Scientist: The target is a winged helix DNA-binding domain-containing protein from Microbacterium.

Target sequence: MSDVARFLPLSHRSPDDVTTPDRRAQIAALLALAAPVFDAASSDRRRAFLDEAGLSRDIGGGAALGEVADEIAQGRRRSIRELTAVTRAYLGLPGDRPPLPFDIAGAVALAAGAKAPFARRAAIAGHTVRATDAGWTFGRGPEISASADDIVAFLTGVSDTPPRRTRIS

Starting nanobody, numbered sequentially: QVQLVETGGGLVQPGGSLRLSCTASGFTLELYITTWYRQAPGKQRELVAVIVAGSSYTNYTDSVRGRFTISRDNTKNMVYLQMNSLKPEDTAVYYCNVLSLGSWGQGTQVTVSS

The predicted pose of the binder on its target:
Amino acid sequence: MSDVARFLPLSHRSPDDVTTPDRRAQIAALLALAAPVFDAASSDRRRAFLDEAGLSRDIGGGAALGEVADEIAQGRRRSIRELTAVTRAYLGLPGDRPPLPFDIAGAVALAAGAKAPFARRAAIAGHTVRATDAGWTFGRGPEISASADDIVAFLTGVSDTPPRRTRIS
Amino acid sequence: QVQLVETGGGLVQPGGSLRLSCTASGFTLELYITTWYRQAPGKQRELVAVIVAGSSYTNYTDSVRGRFTISRDNTKNMVYLQMNSLKPEDTAVYYCNVLSLGSWGQGTQVTVSS
Repeated sequence: MSDVARFLPLSHRSPDDVTTPDRRAQIAALLALAAPVFDAASSDRRRAFLDEAGLSRDIGGGAALGEVADEIAQGRRRSIRELTAVTRAYLGLPGDRPPLPFDIAGAVALAAGAKAPFARRAAIAGHTVRATDAGWTFGRGPEISASADDIVAFLTGVSDTPPRRTRIS
Repeated sequence: QVQLVETGGGLVQPGGSLRLSCTASGFTLELYITTWYRQAPGKQRELVAVIVAGSSYTNYTDSVRGRFTISRDNTKNMVYLQMNSLKPEDTAVYYCNVLSLGSWGQGTQVTVSS
């Protein structure tokens, strides 16, 4: 089971778990999920995806997304910043795309929660943030919630819609 | 010459299990991302599971998470899909695929029916 990116409540992880994991496999897996939608998209939409993902230089003129994914999986180590960029691009794909894998969504939400512009960090400060469809939460305080995709979209700037108060409070 | 062959499909009752195998010839599966897709009659192919090259990282579509397990045996140049707790909606032709090579197998039918 892939548990490296599984996001437990951040405040409960030990400091020894704060090593920076290599994100190559997560990026490659996310590109595999994107490939059917990407390959069917217009050239303008494919270019927008590659620009947002930071992959424009990796795809010379027409390489299939699967070729890029294999190169990434077997290439240099990749950072959470790079995974976040691919995740932003994925969330921007049109059409019927699968939800983010829970481990990717958790890792990106954690990183974005720490590095997002002040206004976005402030919107979640003092709250417990719950992903309604995933098995993770973070923070402390009154609960706000959204889907994992929506939380990531908000924290990374893809969407301006913040998590909302959980109705059962 | 690059070929993928799926085996292990069949008829099974709801709640049952099957293990699909994908055998590669002409290339080494360990070096590539391998996916399982499935296609039900009248529907588009959908991704089921992925295993990433050079690692043991796997991921699944939500509808099969916790029930299906993808794995690779590098010594046999094979990828497997262990399918447990099968449901009628899992009925489909299952294909293994190597995205970067555009290689697909012929598929193996899985039918889940009482």

Colleague: All structures and binding effects here are computed, not measured.

Scientist: Would V52R, in the binder's CDR2, disrupt binding?

Colleague: Yes, predicted binding is badly disrupted. Val52 rests against the target's helical Ala25 and Ala29, whereas arginine yields no reliable pose. A long, charged side chain probably fits poorly against these small methyl groups.

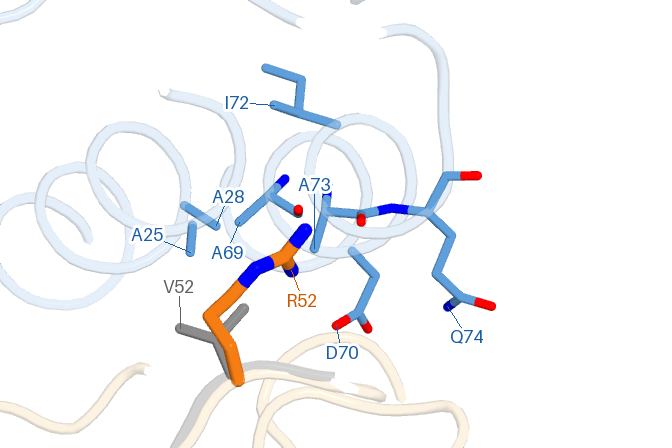
V52R overlaid on the earlier pose near target Ala25, Ala28 and Asp70, with the old side chain gray, the new orange and target residues blue. Only one of the repeated predictions is pictured each time, with dashes for its possible hydrogen bonds; a bond that most other predictions lack is treated as absent in the text.

Scientist: What does Y32H, in CDR1, do to binding strength?

Colleague: Predicted strength increases. Tyr32 only grazes the target's Asp70, while histidine hydrogen-bonds to it. That plausibly outweighs the packing lost between binder Ser100 and the same aspartate. This design becomes the template.

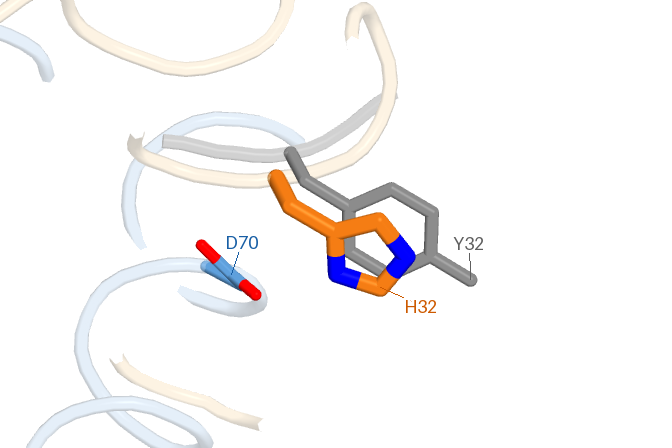
Y32H beside target Asp70.

Scientist: Could V52S cost the binder some grip?

Colleague: Yes, the modelled grip loosens greatly. In this template, Val52 covers the target's Ala25, Ala28 and Ala29; with serine, no dependable pose emerges. A small polar residue probably cannot replace that hydrophobic packing.

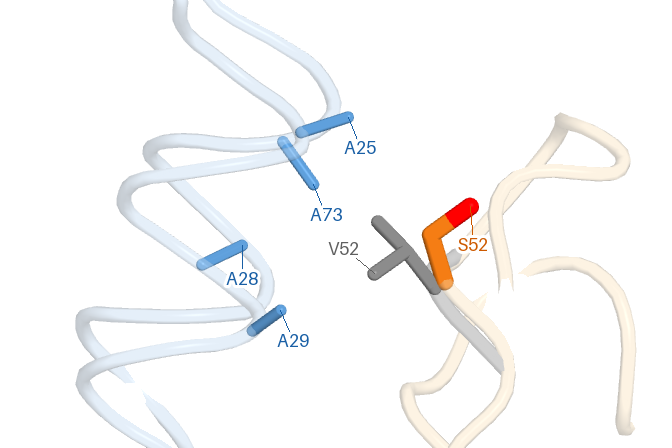
V52S overlaid on the earlier pose near target Ala25, Ala28 and Ala29.

Scientist: Does the CDR2 variant Y57R bind less or more avidly than the template?

Colleague: Far less avidly, by prediction. Tyr57 lies against the target's Ala25, Gln26 and Ala29 and hydrogen-bonds to Asp103. Arginine could in principle pair with that aspartate, but no trustworthy pose results, suggesting that charge cannot replace the ring's fit.

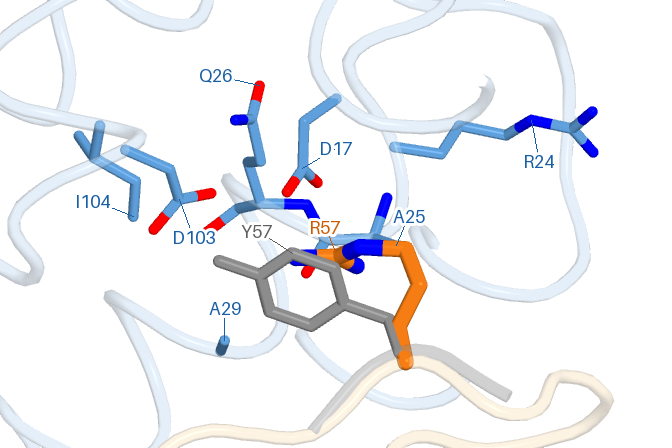
Y57R overlaid on the earlier pose near target Ala25, Gln26, Ala29 and Asp103.

Scientist: Does S100R, in CDR3, lose or gain affinity?

Colleague: It loses predicted affinity. Ser100 touches the target's Glu67 and hydrogen-bonds to Asp70. Arginine touches both and forms a salt bridge with Glu67, but gives up the hydrogen bond. The new charge pair apparently does not repay that loss.

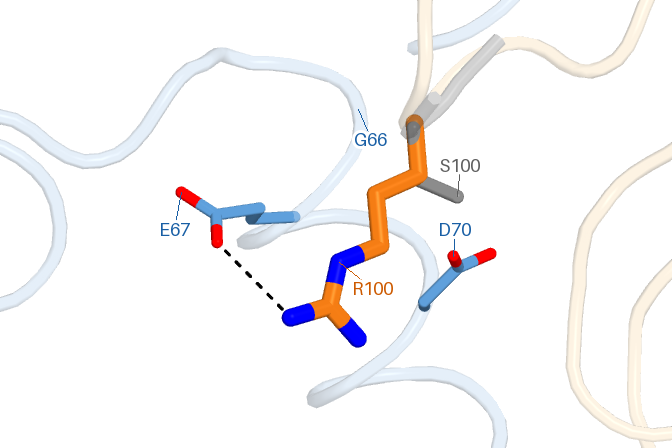
S100R beside target Gly66, Glu67 and Asp70.

Scientist: Rank V52Y against the template: which binds more strongly?

Colleague: The template, by a wide computed margin. Tyrosine in place of valine leaves no credible pose against the target's alanine patch. Together with arginine and serine, this suggests that the site needs something both compact and nonpolar.

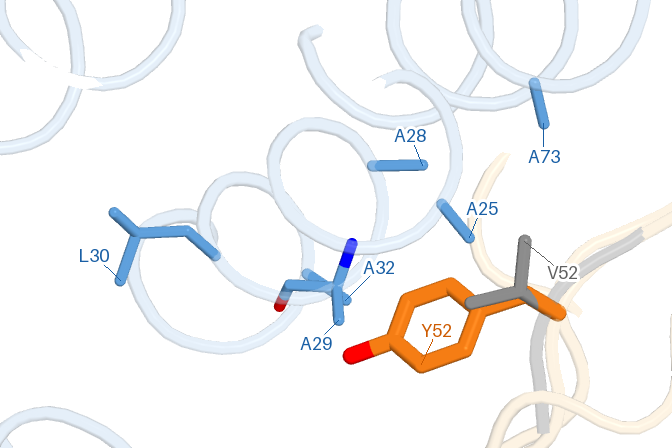
V52Y overlaid on the earlier pose near target Ala25, Ala28 and Ala29.

Scientist: Would I33T, in CDR1, disrupt binding?

Colleague: No, it enhances predicted binding. Ile33 packs against the target's Ala28 and Ala69, and its backbone hydrogen-bonds to Asp70. Threonine gives up that packing but keeps the backbone bond and adds a side-chain bond to Asp70. A hydroxyl seems better suited to this carboxylate, and the substitution joins Y32H in the template.

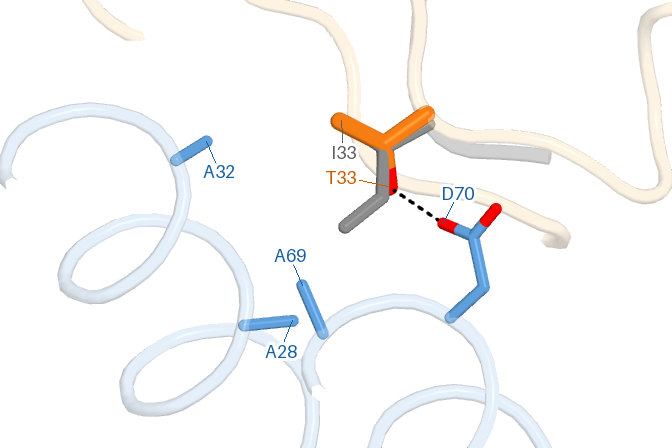
I33T beside target Ala28, Ala69 and Asp70.

Scientist: What is the impact of T33R?

Colleague: Computed binding strength falls sharply. Thr33 holds the target's Asp70 through both backbone and side chain, while arginine gives no convincing pose. Despite its complementary charge, it may be too long to fit where the backbone approaches so closely.

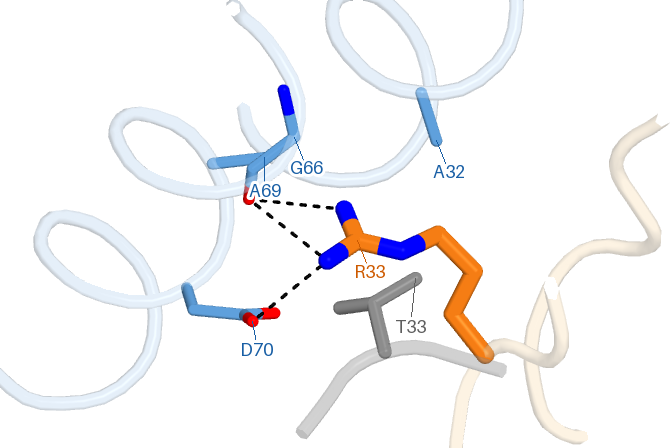
T33R near target Gly66, Ala69 and Asp70.

Scientist: Could Y57F cost some grip?

Colleague: Yes, the predicted grip is much looser. Phenylalanine still lies against the target's Ala25, Gln26 and Ala29, but loses the contact with Asp103, hydrogen bond included. Only the hydroxyl is removed, so that bond looks central.

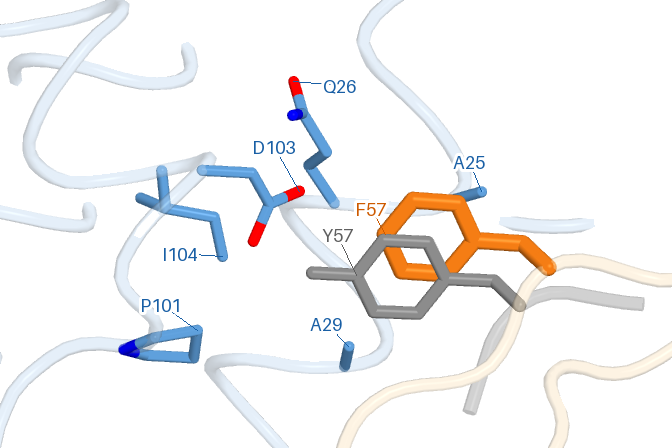
Y57F near target Ala25, Gln26, Ala29 and Asp103.

Scientist: Does Y57L bind less or more avidly than the template?

Colleague: Much less avidly in the prediction, and the pose shifts. Leucine abandons tyrosine's partners and touches the target's Arg24. Binder Val52 slides from target Ala28 and Ala29 to Ala73, while binder Tyr37 gains a hydrogen bond to the backbone of target Ala32. These new contacts do not compensate, and I infer that Tyr57 helps position the whole binder.

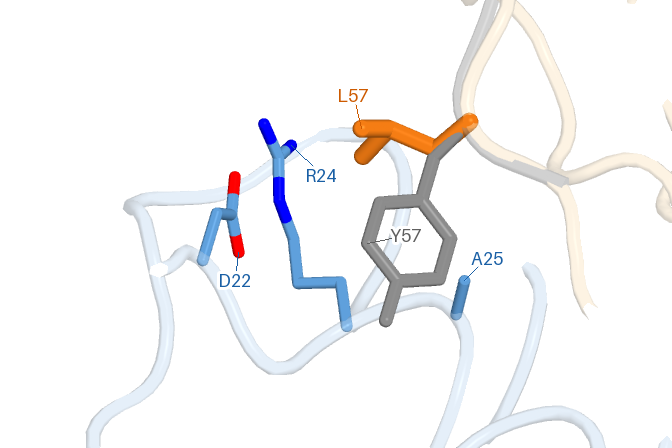
Y57L near target Asp22, Arg24 and Ala25, with the old binder overlaid on the new pose.

Scientist: Does L99F, in CDR3, lose or gain affinity?

Colleague: Neither; expected affinity is about the same. Leu99 touches the target's Ala32 and Ala35. Phenylalanine keeps these and also reaches target Leu31, Leu65, Gly66 and Ala69. The contacts don't explain why this wider packing brings no gain. The template keeps leucine.

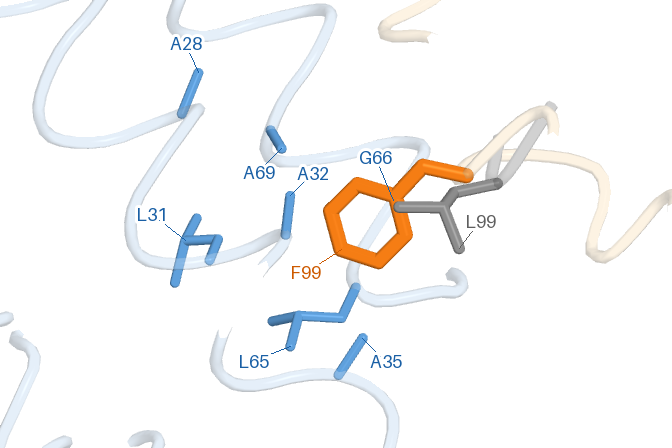
L99F among target Leu31, Ala32, Ala35, Leu65, Gly66 and Ala69.

Scientist: Which ranks higher for binding, Y57N or the template?

Colleague: The template is predicted to be far stronger. Asparagine produces no reliable pose. It can donate hydrogen bonds, but is probably too short to cover the target's helix and reach Asp103 as tyrosine does.

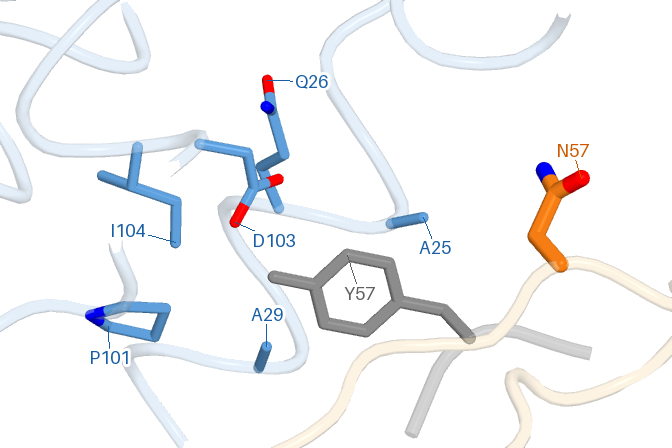
Y57N near target Ala25, Gln26, Ala29 and Asp103.

Scientist: Would N59V, in CDR2, disrupt binding?

Colleague: No, modelled binding improves. In the template, Asn59 only packs against Pro101 in a target loop. Valine keeps that contact and adds target Leu33, although binder Val52 loses touch with target Ala28. A nonpolar side chain likely suits these hydrophobic neighbours better than an amide. The template now includes N59V.

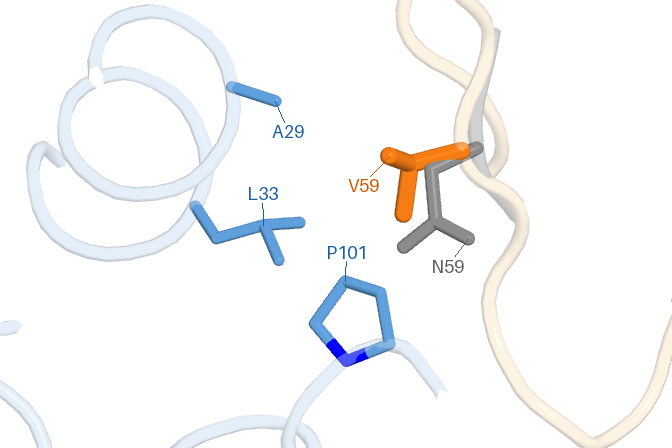
N59V beside target Ala29, Leu33 and Pro101.

Scientist: How does S55T, also in CDR2, affect binding strength?

Colleague: Predicted strength is essentially unaffected. Serine and threonine both merely brush the target's Ala25, so the extra methyl seems to have little to act on. The template keeps serine.

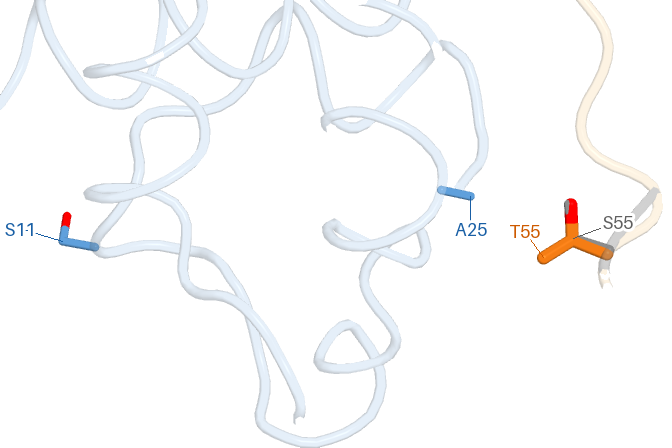
S55T near target Ser11 and Ala25.

Scientist: Could V50A, in the same loop, cost some grip?

Colleague: Yes, the computed grip loosens. Val50 packs against the target's Ala32, whereas alanine makes no lasting contact. Trimming the side chain probably leaves a gap, so valine stays.

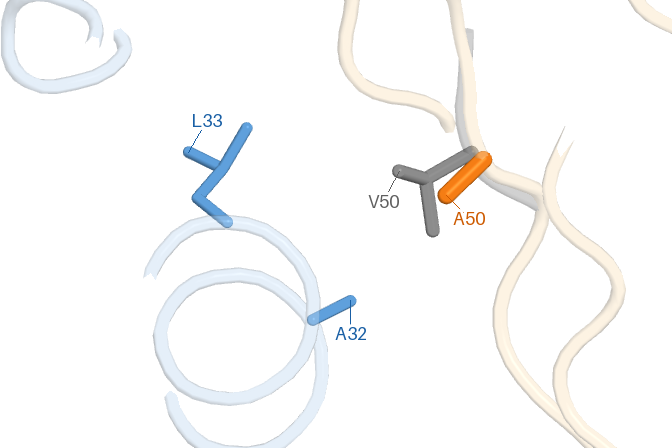
V50A near target Ala32 and Leu33.

Scientist: Which design is best overall?

Colleague: The one carrying Y32H, I33T and N59V. It is predicted to bind far better than the starting nanobody, with a confidently modelled interface.

Its sequence is: QVQLVETGGGLVQPGGSLRLSCTASGFTLELHTTTWYRQAPGKQRELVAVIVAGSSYTVYTDSVRGRFTISRDNTKNMVYLQMNSLKPEDTAVYYCNVLSLGSWGQGTQVTVSS

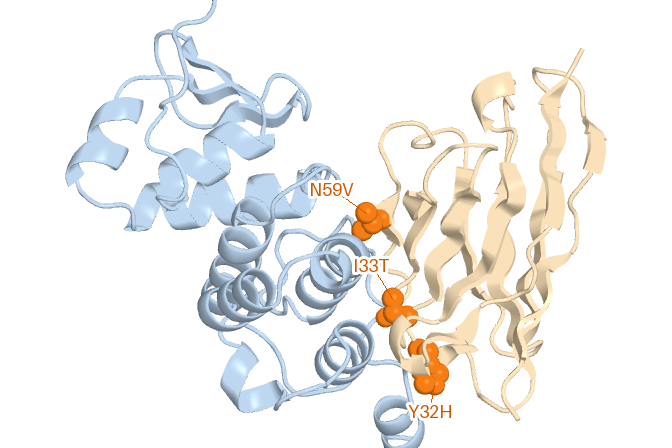
The final complex, with the target pale blue, the binder pale orange and side chains that differ from the start as orange spheres.

Scientist: What does this target want from a binder?

Colleague: The predictions favor modestly sized hydrogen-bonding side chains around the target's Asp70, supplied by binder His32, Thr33 and Ser100. They also favor tyrosine at binder position 57, with its ring against target Ala25, Gln26 and Ala29 and its hydroxyl bonded to Asp103.

Compact hydrophobic residues suit the nonpolar surface: binder Val52 on target Ala25 and Ala29, Val50 on Ala32, and Val59 on Leu33 and Pro101. Binder position 99 accepts leucine or phenylalanine, and 55 serine or threonine.

The predictions argue against shrinking Val50, making Val52 bulky or polar, and replacing Tyr57, even with phenylalanine. They also disfavor arginine at binder positions 33, 52, 57 and 100, however inviting the target's acidic residues look.